User: What is the target, and where does the binder sit?

Advisor: The target is a MarR family transcriptional regulator from Senegalimassilia, possibly just one domain of it. The site takes in a loop near the N-terminus, the helix that follows, the end of a later helix and the C-terminal stretch. The binder is a nanobody. All structures and binding outcomes here come from computational prediction, not measurement.

User: These are the sequences, each numbered sequentially from its first residue, with no antibody numbering scheme.

Target: MRKIHESDISLTPTQERLLGYIAAQTTISGAAQATKKELSQLMGCSVKTIDRAITRMSREGLIKVEPCHSENGGQLSNAYSVVNS

Starting nanobody: DVQLVESGGGVVQPGGSLRLSCVASGYVSSIFLIGWYRQAPGKEREKVAHIINGVNIGYADSAKGRFTISRDESKNTVYLQMNSLRPEDTAAYYCRALSHLPFGAYWGQGTLVTVSS

The predicted pose of the binder on its target:
Amino acid sequence: MRKIHESDISLTPTQERLLGYIAAQTTISGAAQATKKELSQLMGCSVKTIDRAITRMSREGLIKVEPCHSENGGQLSNAYSVVNS
Amino acid sequence: DVQLVESGGGVVQPGGSLRLSCVASGYVSSIFLIGWYRQAPGKEREKVAHIINGVNIGYADSAKGRFTISRDESKNTVYLQMNSLRPEDTAAYYCRALSHLPFGAYWGQGTLVTVSS
């Protein structure tokens, strides 16, 4: 029997707030540039929760994720944007 | 402030079709997501379909292949075309919008769909 996961269109309230933040920053600056730790602090949740949200939203095509490379091996941030029409 | 008004609900026989409409008014320029939810008697409200940024369309498994969400950008209206309706589609259908700057969530009052005899 196939196990049916939660529908991939049902976002949790935290995921909706994160998506809204990314959408706002996309409008203002072209992208939300942040580390997952910074997003964790902004959203008031664990980094694991952020990682799951980003992974799900990227997999479902809701956001685009582009890594920001650090030449000195510092903490990587990412640029998150919503897909525009 | 955003207001959402649904219409198009009614009573239809199994196998029939309905087209729901959701008209958005107010500060609509900040809306980044519009979707349809439904709540059947005795059940939790569930997402049926969404449009994000006018391009990302998703459907619940129960709606795939039978329902189509679409948008008329000139009228600030989102539609749900429901085909091959089944008794289990009987529910109150709600339009929901998410806005940014600032973040807000808005619901319509709902429109009833009954699939029966």

What does F32I do? The binder's F32, in CDR1, rests against target L19, G20 and A23.

Advisor: The mutant underperforms the starting design in silico by a wide margin, and it has no reliable placement on the target. Glycine and alanine leave a flat patch on a helix, which a broad ring probably covers better than a shorter, branched side chain.

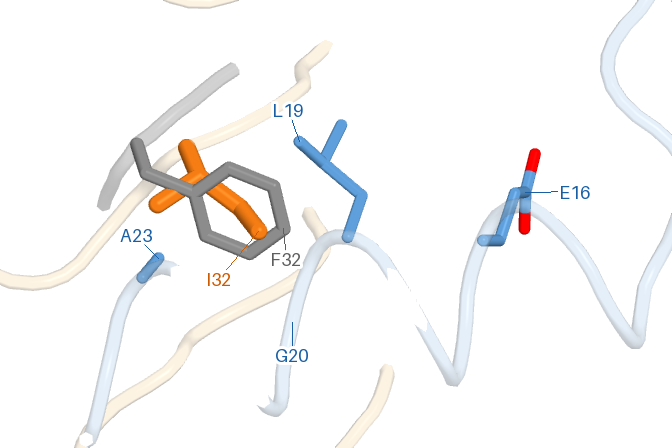
F32I is shown with target E16, L19, G20 and A23, with the old side chain gray, the new one orange and target residues blue. The close-ups each come from a single predicted structure, whose polar contacts are dashed; the discussion ignores those that don't recur across predictions.

User: And G58S? G58, in CDR2, only grazes target I9.

Advisor: It is predicted to bind far worse, with no dependable pose. So light a contact hardly explains that, though glycine may leave room or allow a backbone shape that this segment needs.

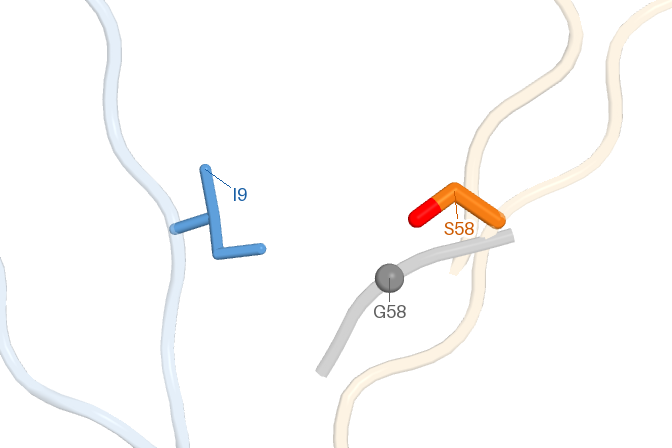
G58S is shown beside target I9.

User: N53, also in CDR2, touches target V82 and hydrogen-bonds to the backbone of V83. What about N53L?

Advisor: This mutant outperforms the starting design in silico and becomes the running best. L53 gives up the hydrogen bond and nestles against target L62 and V82, nonpolar neighbors that plausibly suit leucine better than an amide. Elsewhere, binder K47 reaches target S10 and I52 reaches L11, while F32 loses A23 and V55 loses N84.

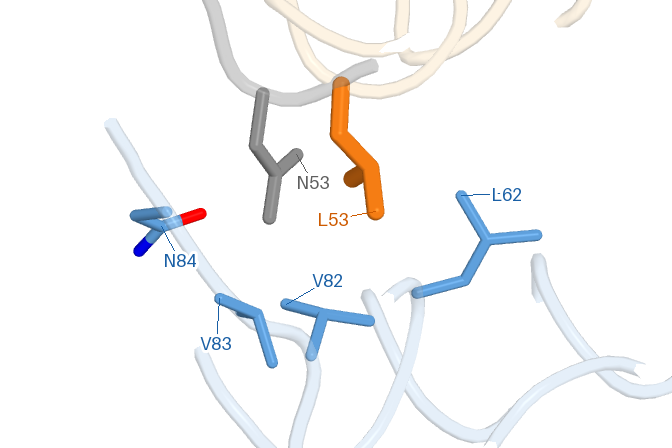
N53L is shown with target L62, V82, V83 and N84.

User: What about N56H/F103E on that design? N56 hydrogen-bonds to the backbone of target E60 and touches L62, while F103, in CDR3, lies along E16, R17 and G20.

Advisor: The pair is predicted to bind much worse than the running best. The nanobody shifts, with H56 now bonding to the backbone of target I9 and touching L11 and L19, while E103 finds no lasting partner. Losing a ring and putting an acid near target E16 could be costly, but the two swaps cannot be judged separately.

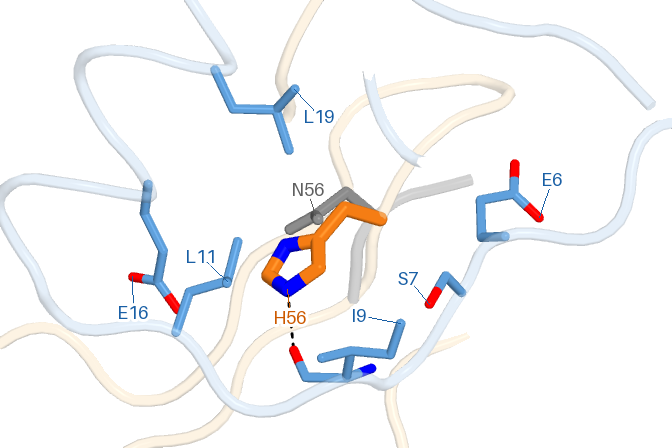
N56H is shown with target E6, S7, I9, L11, E16 and L19, with the old binder laid onto the new pose.

User: Y59, in CDR2, makes faint contact with target I9. How does Y59K fare?

Advisor: It heavily underperforms the running best in silico, and its position on the target is uncertain. The small contact at stake does not account for this.

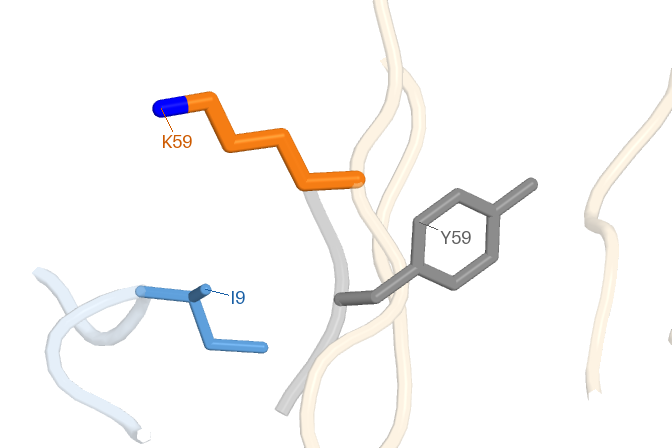
Y59K is shown near target I9, laid onto the earlier design's pose.

User: What happens with V55Y? V55, in CDR2, touches target S85.

Advisor: The mutant is predicted to bind better, so Y55 joins L53 in the running best. The tyrosine lies against target V83, N84 and S85 and hydrogen-bonds to the backbone of G61 and V83. Its reach and polar hydroxyl likely let it bridge the loop after the later helix and the C-terminal tail, which valine cannot do.

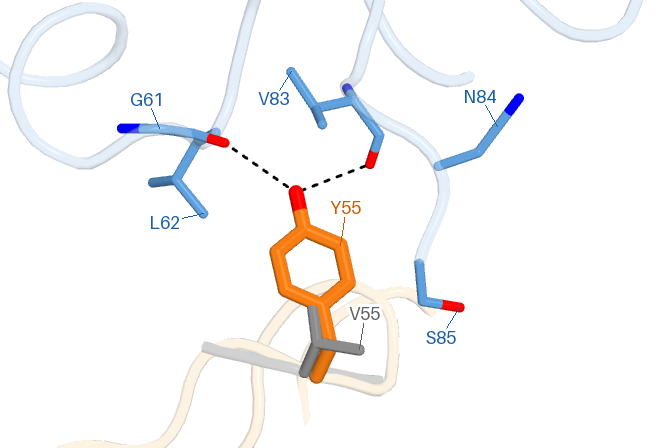
V55Y is shown with target G61, L62, V83, N84 and S85.

User: L98, in CDR3, leans on target E16. What does L98Y do?

Advisor: In silico, it underperforms the running best by a lot. Y98 hydrogen-bonds to E16, and binder L33 and K47 also engage that glutamate. However, R96 loses its salt bridge to E16, and Y55 loses its packing against V83 and N84. The larger ring may disturb the fit by more than its new bond repays.

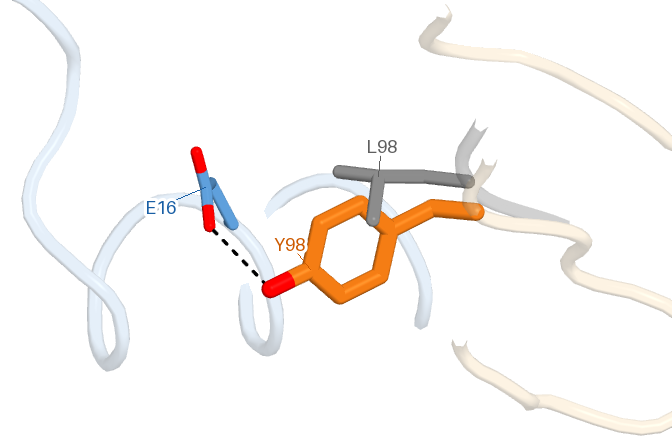
L98Y is shown beside target E16.

User: What about N56M? N56 still bonds to the backbone of target E60 and touches L62.

Advisor: Predicted binding is about level, so the running best keeps N56. M56 drops the hydrogen bond and contacts target H5 and L62. Binder Y55 also picks up H5, and H50 bonds to the backbone of I9. These gains may offset the lost bond.

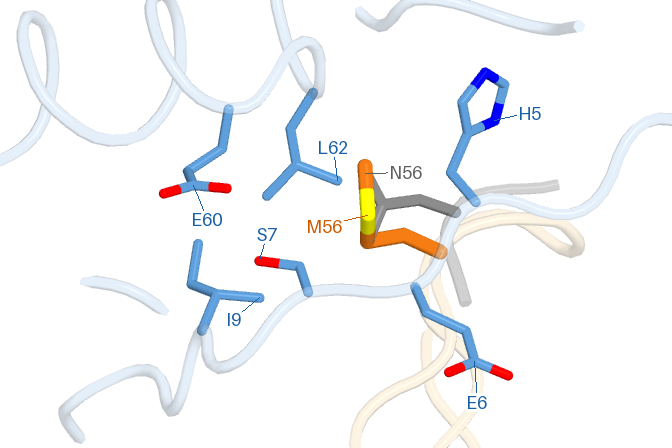
N56M is shown with target H5, E6, S7, I9, E60 and L62.

User: And N56R/Y59R? N56 has those same contacts with target E60 and L62, and Y59 just brushes I9.

Advisor: This double mutant outperforms the running best in silico, and both swaps are carried forward. R56 forms a salt bridge with target E60, hydrogen-bonds to S7 and the E60 backbone, and lies against I9 and L62. R59 forms a salt bridge with D8. Meanwhile, framework residue K47 bonds to S10 and the L11 backbone and pairs with E16.

Arginines plausibly suit this acidic surface, but neither swap can take the credit alone. Charge is unlikely to be the whole story, given the poor prediction for Y59K.

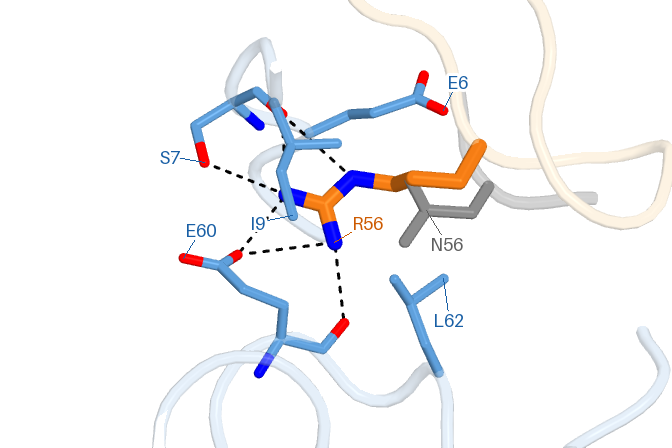
N56R is shown with target E6, S7, I9, E60 and L62.

User: In this design, F103 touches only target G20. What comes of F103Y?

Advisor: It performs much the same in silico, and F103 stays. Y103 keeps the G20 contact and adds R17. The shared ring probably does the work, with the hydroxyl contributing little.

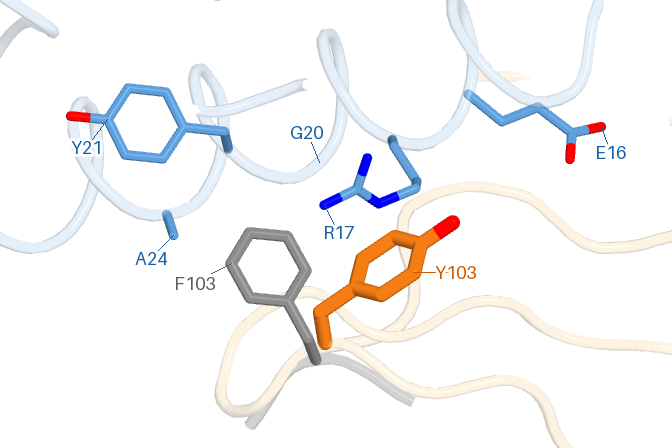
F103Y is shown with target E16, R17, G20, Y21 and A24.

User: R59 sits against target D8 in a salt bridge. How about R59P?

Advisor: The prediction is for far worse binding, and no trustworthy pose emerges. Proline cannot form the salt bridge, and its rigid ring and missing backbone NH may also distort this part of the nanobody.

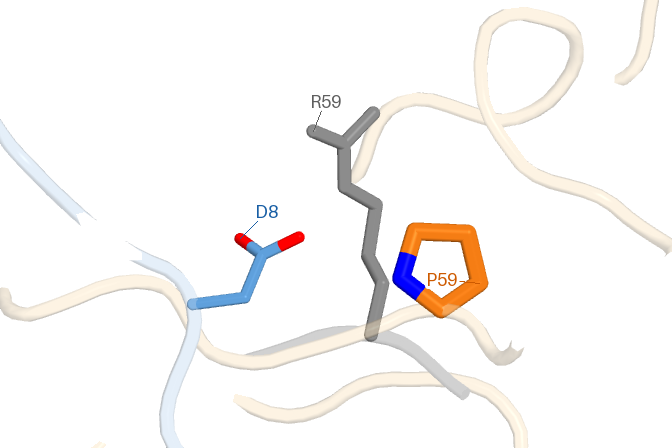
R59P is shown near target D8, laid onto the earlier design's pose.

User: What does R56Y do? R56 contacts target S7, I9 and L62 and forms its salt bridge with E60.

Advisor: This mutant sharply underperforms the running best in silico. Y56 hydrogen-bonds to target R2 and the G61 backbone and touches H5 and L62, but it loses S7, I9 and E60. Binder L53 also loses L19. A rigid ring may fit this space less well than a flexible chain.

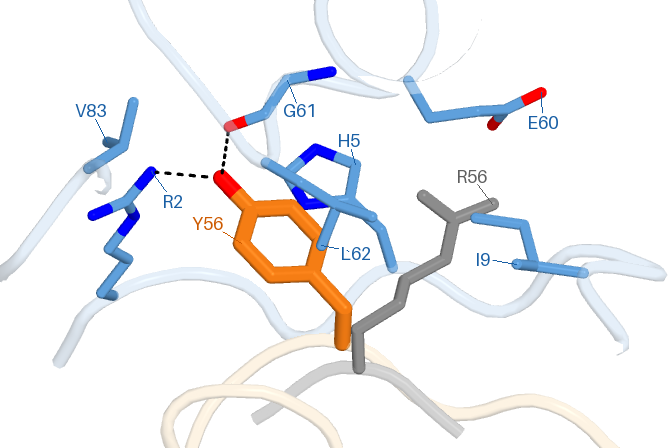
R56Y is shown with target R2, H5, I9, E60, G61, L62 and V83.

User: I52, in CDR2, fits against target L11 and L62. What about I52V?

Advisor: It is predicted to bind much worse, and the nanobody cannot be placed with confidence. Valine is only one carbon smaller, which suggests that isoleucine's full length is needed to reach both leucines.

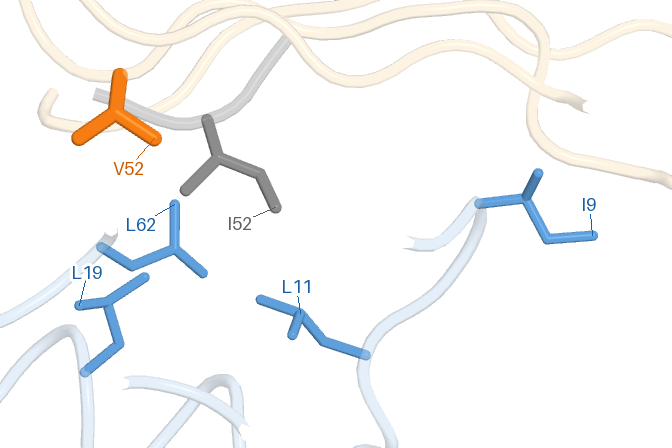
I52V is shown with target I9, L11, L19 and L62.

User: And I52A, at that same contact with target L11 and L62?

Advisor: It too underperforms greatly in silico, again without a reliable pose. Alanine removes even more side chain, probably leaving a gap in the nonpolar center of the interface.

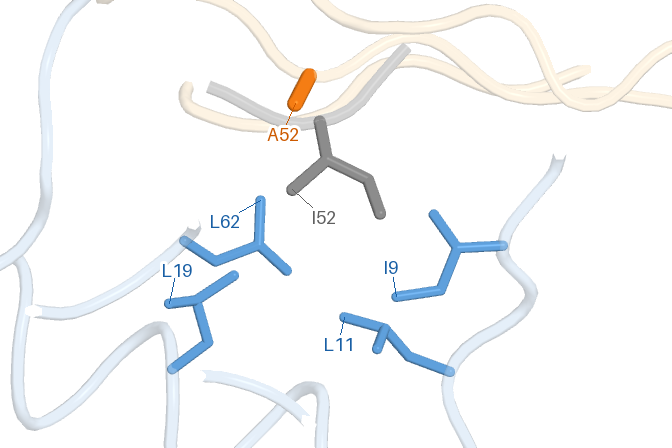
I52A is shown with target I9, L11, L19 and L62, laid onto the earlier design's pose.

User: R96, in CDR3, forms a salt bridge with target E16. How does R96I fare?

Advisor: Predicted binding is far worse than for the running best, and the pose is unresolved. Isoleucine cannot balance the charge of E16, which the nanobody partly covers. L98Y also loses this salt bridge and fares poorly, supporting the inference that it matters.

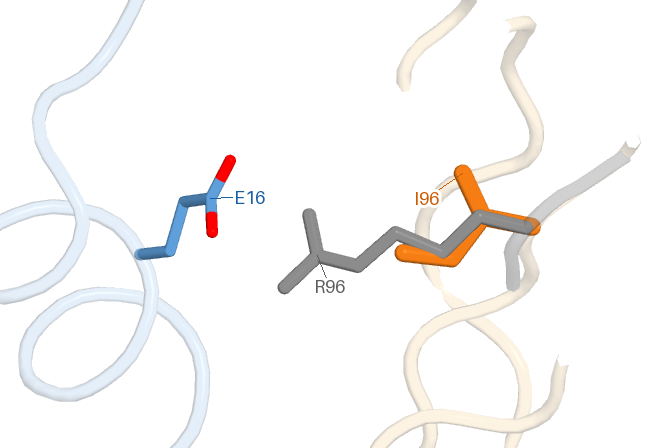
R96I is shown near target E16, laid onto the earlier design's pose.

User: G58 now lightly touches target D8 and I9. What happens with G58T?

Advisor: The mutant underperforms the running best in silico. T58 presses against I9, while binder H50 loses both its bond to the I9 backbone and its contact with S10. Together with G58S, this suggests that a side chain here hinders the close approach of the target's N-terminal loop.

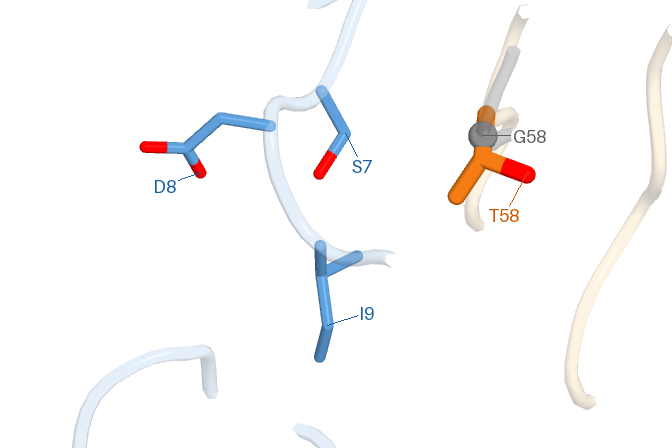
G58T is shown with target S7, D8 and I9.

User: What about R56L? R56 still engages target S7, I9, E60 and L62.

Advisor: It is predicted to bind about equally well, so R56 stays. L56 contacts target H5, S7, I9 and L62, and binder Y55 gains R2, H5 and L62. K47 loses its links to L11 and E16, and H50 loses its packing against S10. Nonpolar contact can apparently make up for the arginine's polar bonds, so the E60 salt bridge looks dispensable.

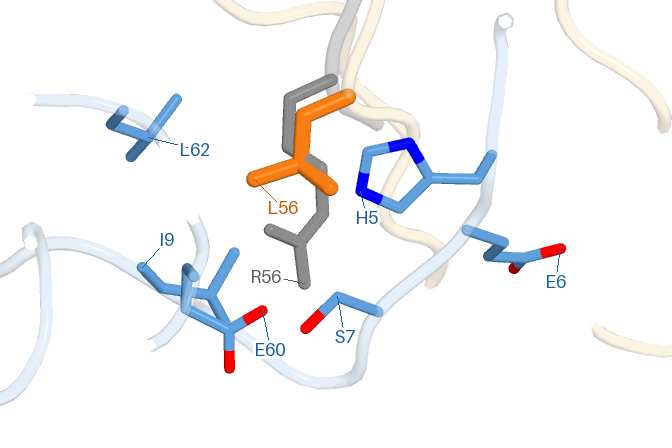
R56L is shown with target H5, E6, S7, I9, E60 and L62.

User: Which design is best overall?

Advisor: It is the one carrying N53L/V55Y/N56R/Y59R, all in CDR2. It has a confidently modeled interface and is predicted to bind far better than the starting nanobody.

Final nanobody: DVQLVESGGGVVQPGGSLRLSCVASGYVSSIFLIGWYRQAPGKEREKVAHIILGYRIGRADSAKGRFTISRDESKNTVYLQMNSLRPEDTAAYYCRALSHLPFGAYWGQGTLVTVSS

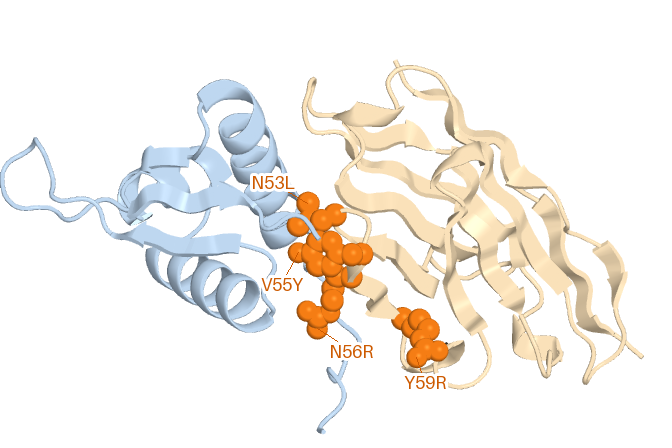
The final complex shows the target in pale blue and the binder in pale orange, with side chains that differ from the start as orange spheres.

User: So what does this target want from a binder?

Advisor: The predictions favor a well-filled nonpolar center, with binder I52 and L53 against target L11, L19, L62 and V82, and an aromatic ring at 32 over L19 and G20. Tyrosine at 55 suits the exposed backbone of target G61 and V83. Position 103 accepts phenylalanine or tyrosine.

Around that center, they favor R96 paired with target E16, and L98 beside it. Arginine at 59 faces target D8, though its benefit appears only together with N56R. Position 56 tolerates flexible side chains, with arginine and leucine faring alike.

They argue against shrinking I52, swapping F32 or R96 for isoleucine, adding a side chain at G58, putting tyrosine at 56 or 98, putting lysine or proline at 59, and combining H56 with E103.